# Nanobody substitutions against an AraC family transcriptional regulator

The target is an AraC family transcriptional regulator from Eubacteriales, possibly a single domain of it.

Target sequence: MAYMSPTYFSKKFKKVTGFGFNEYLNNVRIKMATNMLVETQYSVTEIARFCGYKDSNYFGDVFKKIMGVSPSKYRKANYTF

Starting nanobody, numbered sequentially rather than by an antibody scheme: QVQLVESGGGLVQAGGSLRLSCAASGFTFIISPMAWYRQAPGKQRELVAAINSDGRTLYADFVKGRFTISRGNAKNTVYLQMNSLSVEDTAVYYCATYGAPSSGRVREYWGQGTQVTVSS

Backbone model:
């Protein structure tokens, strides 16, 4: 049975996707979070937990790093409810 | 290229059930979140349910326990089991994901949709 090492997986993943695995995961999670912030009434904490973040403060930091604003400011600026 | 192909829609009597399927390809399915959205005529598209790669789920309030989202990672397929359907559930249902299938930005991808029509 073929077995793929963690290092080989990481290199293959980056070649296919253009991202390191953790970077890709955070970008996907944050993109999903932006949609939920503007399309639902779930709290920032509930959205963070769904997206796979155990700590809503960390989620806020990652969100701000990727989006340039906090989750709450993003929701307020783009609110559709 | 990312492809999402919905199926399982149709005409159903109120109180009935349907199971929607979405076959996915062209991206790393097992690490990607999947979602179902719907759009009724003259209304904005709205989230129905979402499922993360680890199986966590989230439902819109109007679902009220009637729908169940699930994923078959071995089949690269996401499902929506819809029970106790009412006329208000009539809409086109879309499968969606977020990913970067090649060296590029993470993007939002949508299927073409499957029509669900609930008659009274």
């Amino acid at each position: 049975m073929a077995y793929m090492s963690p290092t080989y997986f990481s290199k293959k993943f980056k070649k296919v996707t253009g991202f390191g695995f953790n970077e890709y995961l955070n970008n996907v999670r944050i993109k999903m979070a932006t949609n939920m912030l503007v399309e639902t009434q779930y709290s920032v904490t509930e959205i963070a937990r769904f997206c796979g973040y155990k700590d809503s403060n960390y989620f806020g930091d990652v969100f701000k790093k990727i989006m340039g604003v906090s989750p709450s400011k993003y929701r307020k600026a783009n609110y559709t409810f | 290229q990312v492809q999402l192909v919905e199926s399982g829609g149709g005409l159903v009597q109120a109180g009935g059930s349907l199971r929607l399927s979405c076959a996915a390809s062209g991206f790393t399915f097992i690490i990607s979140p999947m979602a179902w959205y719907r759009q009724a005529p003259g209304k904005q598209r709205e989230l129905v349910a979402a499922i993360n790669s680890d199986g966590r789920t989230l439902y819109a309030d109007f679902v009220k326990g009637r729908f169940t989202i699930s994923r078959g990672n071995a089949k690269n397929t996401v499902y929506l089991q819809m029970n106790s359907l009412s006329v208000e559930d009539t809409a086109v249902y879309y499968c969606a994901t977020y990913g970067a299938p090649s060296s590029g930005r993470v993007r939002e991808y949508w299927g073409q949709g499957t029509q669900v029509t609930v008659s009274s």

All structures and binding outcomes here are computed predictions, and none has been measured in an assay.

1. Introduced into the binder, leucine in place of Ile31, serine in place of Pro101 and alanine in place of Glu108 lower the predicted affinity. In the starting design, Ile31 lies against target Phe13 and Phe21, Glu108 touches target Lys31 and hydrogen-bonds to Asn35, and Pro101 only grazes the target. The mutant cannot be placed reliably, and no one substitution can be blamed. The starting design remains the parent, the design on which the next mutant is built.

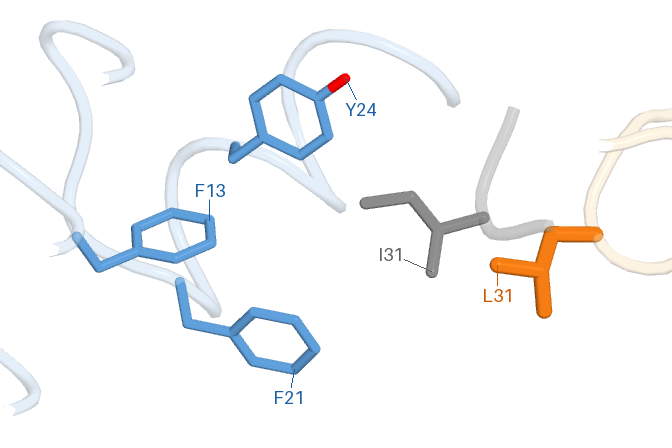
Leucine (orange) in place of Ile31 (gray), with target Phe13, Phe21 and Tyr24 in blue. In every panel, a dashed line is a polar contact in that particular model; the text goes by what most predictions agree on, which may be fewer bonds.

2. Threonine in place of Tyr98 is computed to weaken binding. This CDR3 tyrosine rests on target Lys31 and Met32 and hydrogen-bonds to Asn35. Threonine is probably too short to do either job, although the mutant's pose is too uncertain to show it. The parent is kept.

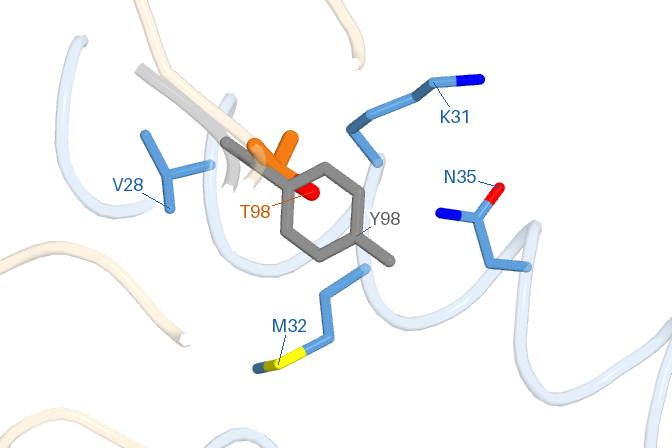
Threonine in place of Tyr98, with target Val28, Lys31, Met32 and Asn35.

3. Serine in place of Arg56, methionine in place of Leu58 and glutamine in place of Tyr98 seem to hurt predicted binding. In the parent's CDR2, Arg56 hydrogen-bonds to the backbone of target Arg49 and touches Phe50, while Leu58 sits among target Met36, Tyr42 and Phe50. No dependable pose emerges. Losing the Tyr98 ring could be explanation enough, given mutant 2, and the set is dropped.

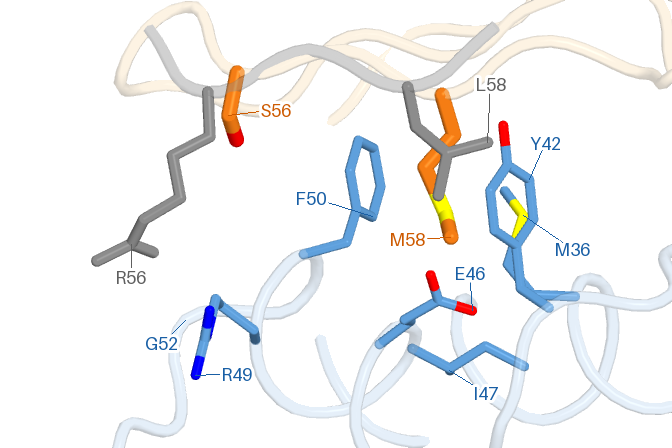
Methionine in place of Leu58 and serine in place of Arg56, with target Met36, Tyr42, Arg49 and Phe50.

4. For the binder carrying asparagine in place of Ser32, glutamate in place of Tyr98 and serine in place of Pro101, predicted association is disfavored relative to the parent. Ser32 and Pro101 hardly reach the target, so the lost tyrosine is again the likeliest cause, though the mutant's binding mode is unresolved. The parent stays.

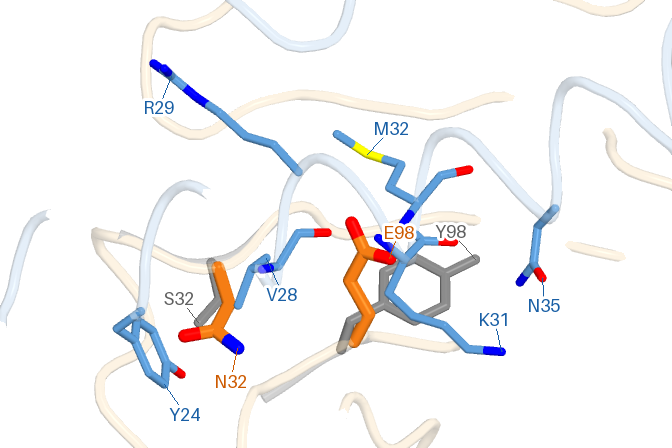
Glutamate in place of Tyr98 and asparagine in place of Ser32, laid onto the parent's pose, with target Tyr24, Lys31, Met32 and Asn35.

5. Tryptophan in place of Ala50 is predicted to bind more weakly than the parent and is not kept. The alanine's methyl group, in CDR2, sits directly against target Phe50. An indole probably finds no room there, but the model gives no trustworthy pose to confirm this.

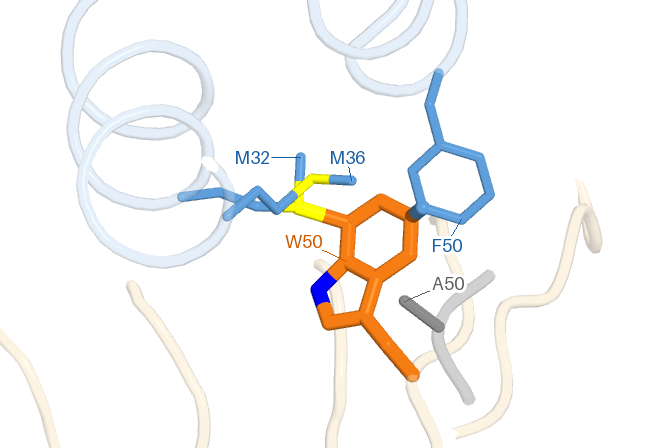
Tryptophan in place of Ala50, with target Met32, Met36 and Phe50.

6. With isoleucine in place of Thr28 and tyrosine in place of Pro101, the complex shows improved predicted binding. Binder Thr28 has no lasting target contact, whereas Ile28 joins its CDR1 neighbor Ile31 against target Phe13. Pro101 brushes target Val16, and Tyr101 makes no stable contact. The added hydrophobic cover on Phe13 is the more plausible source of the gain, though neither substitution is tested alone. This mutant becomes the parent.

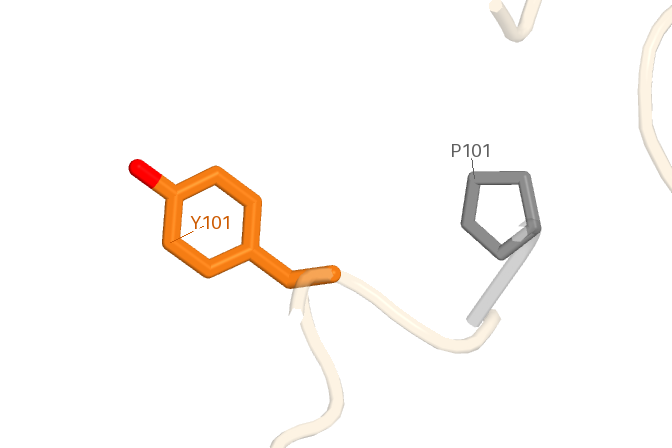
Tyrosine in place of Pro101, with the old binder laid onto the new pose and no target residue near enough to draw.

7. Introduced into the new parent, isoleucine in place of Leu58 leaves predicted affinity about the same. Isoleucine keeps the contacts with target Tyr42 and Phe50 but loses Met36, and elsewhere binder Glu108 comes near the like-charged target Glu39. Covering the two aromatic rings may be what matters most at position 58. The parent retains leucine.

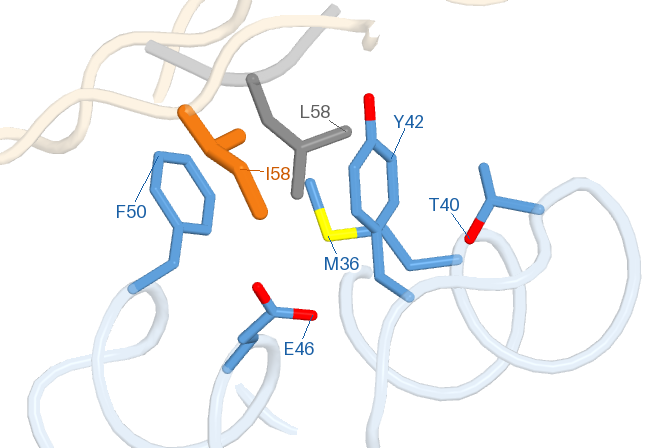
Isoleucine in place of Leu58, with target Met36, Tyr42 and Phe50.

8. Aspartate in place of Arg105 gives much weaker computed binding and is discarded. This CDR3 arginine only skims target Phe19, and the mutant has no reliable pose, so the contacts do not explain the loss. Reversing the charge might disturb the loop's shape or its electrostatics.

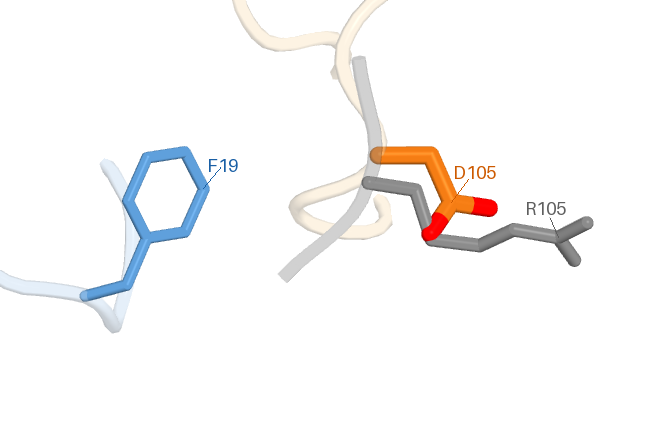
Aspartate in place of Arg105, with target Phe19.

9. Histidine in place of Pro33 and valine in place of Ile51 appear to hurt predicted binding badly. Pro33, in CDR1, nestles against Val28 and Met32 on a target helix, while Ile51 has only a glancing contact with target Phe50. The model cannot settle on a pose. A larger, polar ring at the proline's nonpolar site is the likelier problem, and neither substitution is carried forward.

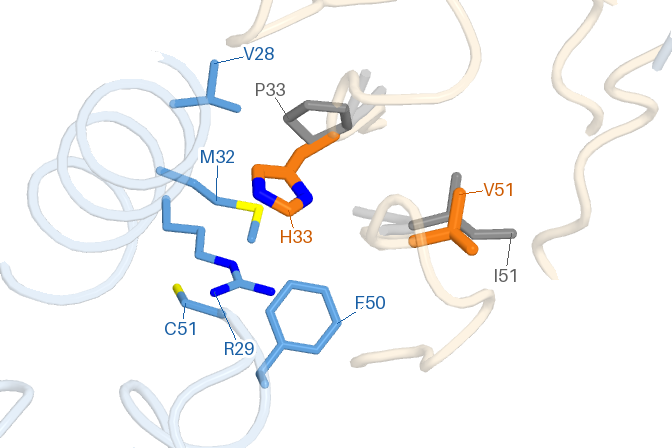
Histidine in place of Pro33 and valine in place of Ile51, with target Val28, Met32 and Phe50.

10. For the binder carrying methionine in place of Ala100, predicted association is favored over the parent. The alanine touches target Thr17, Phe19 and Tyr24. Methionine keeps both aromatic contacts, leaves Thr17 and reaches target Glu23 and Asn27. Binder Ser103 also gains a hydrogen bond to Glu23, while binder Val106 loses contact with Phe19. The long, flexible side chain probably fills this surface better than a methyl group can. This mutant is the new parent.

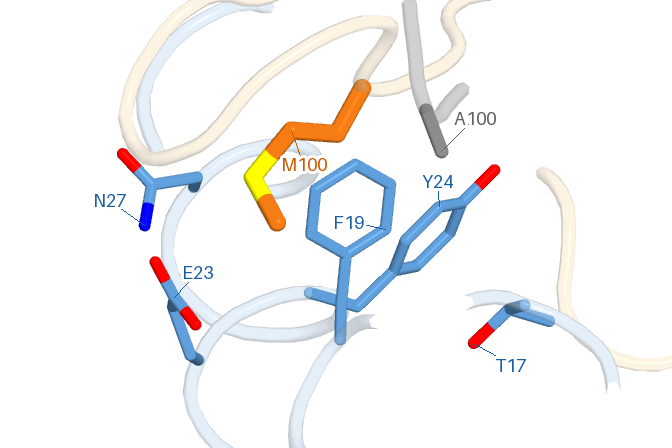
Methionine in place of Ala100, with target Thr17, Phe19, Glu23, Tyr24 and Asn27.

11. Glycine in place of Ala50 with phenylalanine in place of Tyr98 is predicted to be far weaker than the parent. Phenylalanine still lies on target Lys31 and Met32 but lacks the hydroxyl that bonds to Asn35. Glycine all but loses target Phe50, and binder Arg56 ends up near the positive charge of target Arg49. The missing hydroxyl, the missing methyl or both could be responsible, and the pair is dropped.

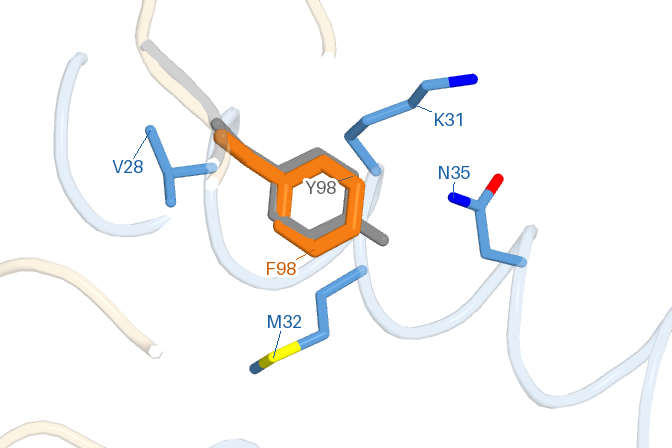
Phenylalanine in place of Tyr98, with target Val28, Lys31, Met32 and Asn35.

12. With aspartate in place of Val106, the complex shows severely impaired predicted binding. This CDR3 valine fits against target Asn27, Val28 and Lys31. Aspartate could in principle pair with the lysine, but no credible pose results, which suggests that the site needs nonpolar packing more than a complementary charge. The parent is unchanged.

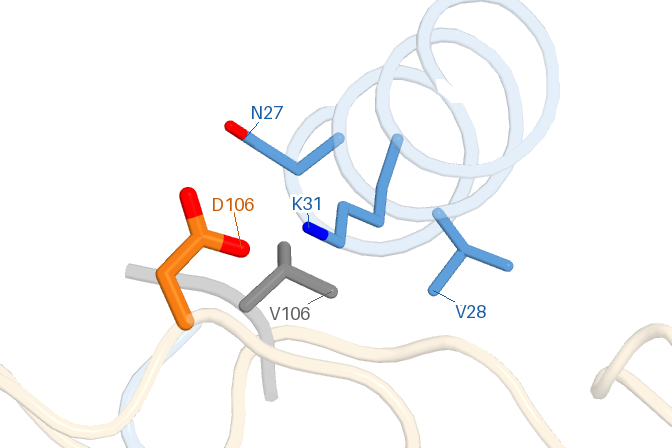
Aspartate in place of Val106, with target Asn27, Val28 and Lys31.

13. Introduced together, leucine in place of Gly99, asparagine in place of Tyr101 and glutamine in place of Glu108 improve the predicted affinity. Direct contacts do not explain this: positions 99 and 101 stay marginal, and position 108 loses its hydrogen bond to target Asn35. Elsewhere, binder Met100 gains a backbone hydrogen bond to target Tyr24, Met100 and Ser103 let go of target Glu23, and binder Arg56 nears target Arg49. Replacing a flexible glycine may steady CDR3, and removing a negative charge may suit target Glu39, but neither effect is isolated. All three substitutions pass into the parent.

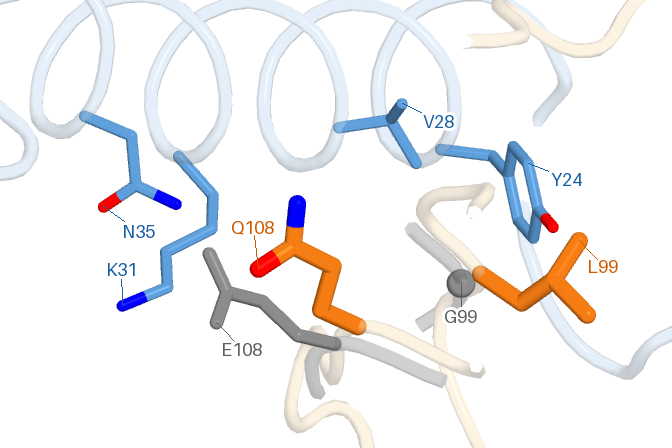
Glutamine in place of Glu108 and leucine in place of Gly99, with target Tyr24, Val28, Lys31 and Asn35.

14. Isoleucine in place of Thr57, alanine in place of Gly104 and leucine in place of Val106 are computed to weaken binding greatly. Of the three original residues, only Val106 is in firm contact with the target. Leucine may be the wrong shape for that site, or the loop may need glycine's flexibility at 104. The pose is too uncertain to decide, and the parent stands.

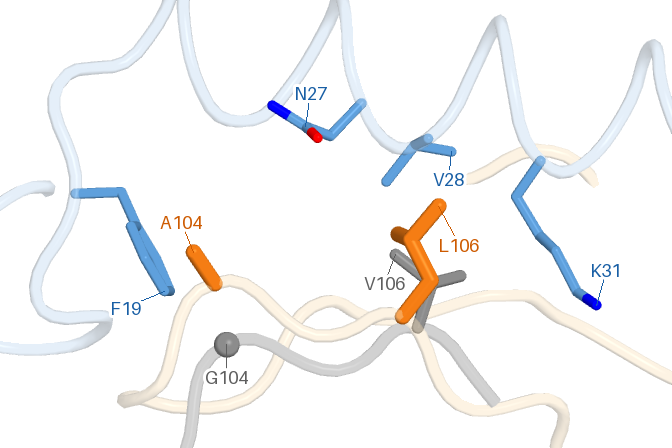
Leucine in place of Val106 and alanine in place of Gly104, with target Phe19, Asn27, Val28 and Lys31.

15. Proline in place of Arg56, tryptophan in place of Leu99 and leucine in place of Gly104 seem to reduce predicted binding. Trp99 gains packing against target Tyr24, and Leu104 against target Gly18. Proline removes the like-charge pairing with target Arg49 but nearly loses Phe50. Among other shifts, hydrogen bonds disappear between binder Asn52 and the target Cys51 backbone, and between the binder Met100 backbone and Tyr24. These losses may outweigh the new contacts, and the set is not kept.

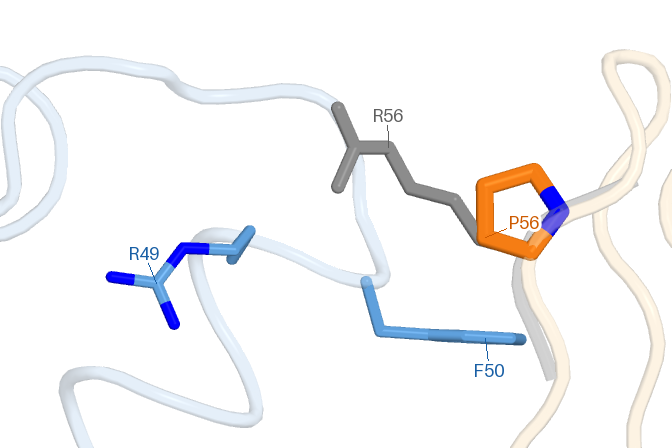
Proline in place of Arg56, with target Arg49 and Phe50.

16. For the binder carrying isoleucine in place of Leu58, arginine in place of Tyr98 and methionine in place of Ser103, predicted association is strongly disfavored, so the parent is retained. Ile58 is about neutral in mutant 7, and Ser103 scarcely meets target Phe19. Although the mutant cannot be positioned with confidence, suspicion falls on Arg98, which removes the ring and would put a positive charge beside target Lys31.

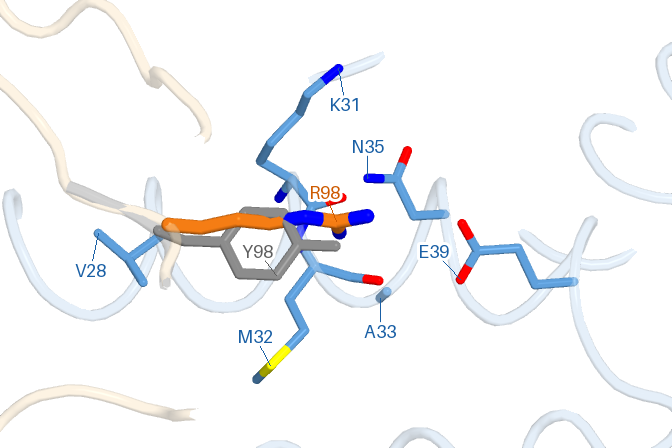
Arginine in place of Tyr98, laid onto the parent's pose, with target Lys31, Met32, Asn35 and Glu39.

17. Tyrosine in place of Val106 is predicted to be far weaker than the parent and is set aside. No well-defined complex is found. The space that valine occupies against target Asn27, Val28 and Lys31 is probably too tight for a ring. Together with mutants 12 and 14, this points to a need for a compact, nonpolar residue.

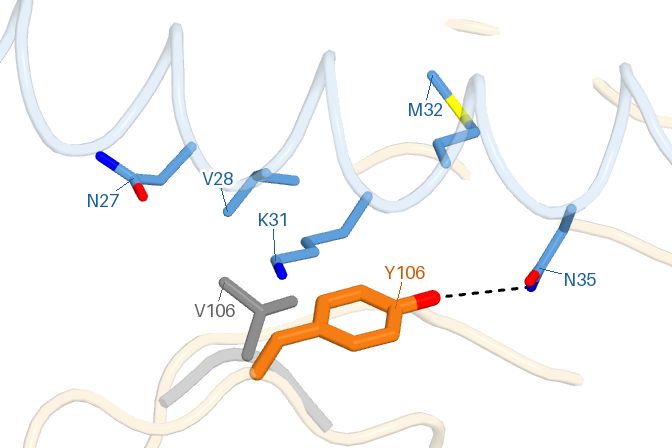
Tyrosine in place of Val106, with target Asn27, Val28, Lys31, Met32 and Asn35.

18. With tryptophan in place of Ile31, the complex shows impaired predicted binding. Tryptophan keeps target Phe13 but trades Phe21 for Phe9, and a new hydrogen bond from binder Gln108 to target Asn35 does not make up the difference. Since leucine here is also part of a losing mutant, isoleucine's particular shape may best fit Phe13 and Phe21. The parent keeps Ile31.

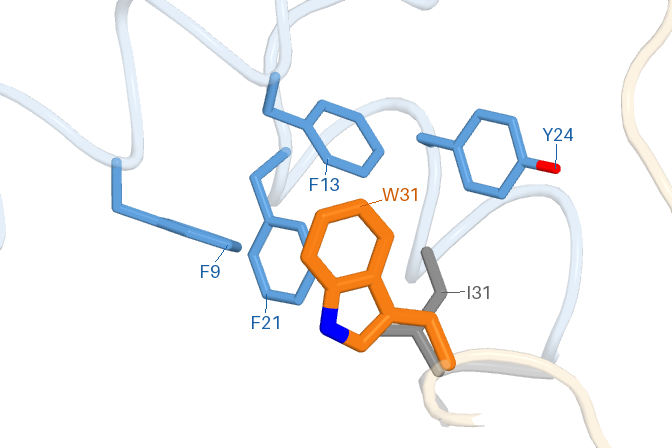
Tryptophan in place of Ile31, with target Phe9, Phe13, Phe21 and Tyr24.

The best design overall is mutant 13, which differs from the start by carrying Ile28, Leu99, Met100, Asn101 and Gln108. It is predicted to bind far better than the starting nanobody, with a confidently modelled interface.

Final sequence: QVQLVESGGGLVQAGGSLRLSCAASGFIFIISPMAWYRQAPGKQRELVAAINSDGRTLYADFVKGRFTISRGNAKNTVYLQMNSLSVEDTAVYYCATYLMNSSGRVRQYWGQGTQVTVSS

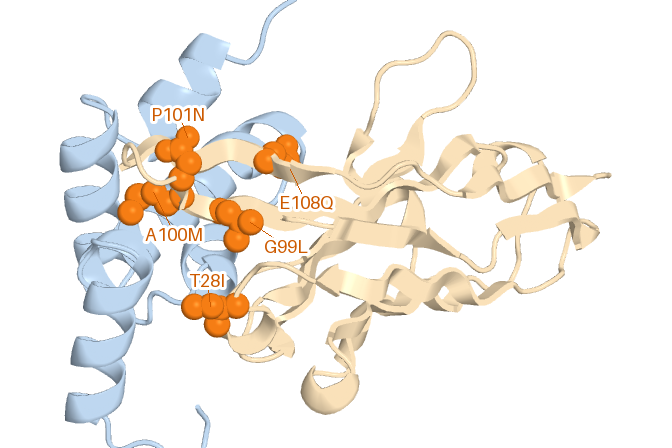
The whole final complex, with the target pale blue, the binder pale orange and side chains that differ from the start as orange spheres.

The predictions favor a largely hydrophobic, closely fitted surface across all three binder loops. In CDR1, they favor isoleucines at 28 and 31 against target Phe13, with Ile31 also reaching Phe21, and Pro33 against target Val28 and Met32. In CDR2, a small Ala50 and an aliphatic leucine or isoleucine at 58 cover target Phe50. In CDR3, they favor tyrosine at 98, with its ring on target Lys31 and Met32 and its hydroxyl at Asn35, a long methionine at 100 over target Phe19 and Tyr24, and a compact valine at 106. Further hydrogen bonds link binder Asn52 to the target backbone, the binder Tyr59 backbone to target Tyr42, and framework Tyr37 to target Glu39.

The predictions disfavor bulky aromatics at binder positions 31, 50 and 106, and aspartate at 105 or 106. They also disfavor every mutant that replaces Tyr98, although only threonine is tested there alone.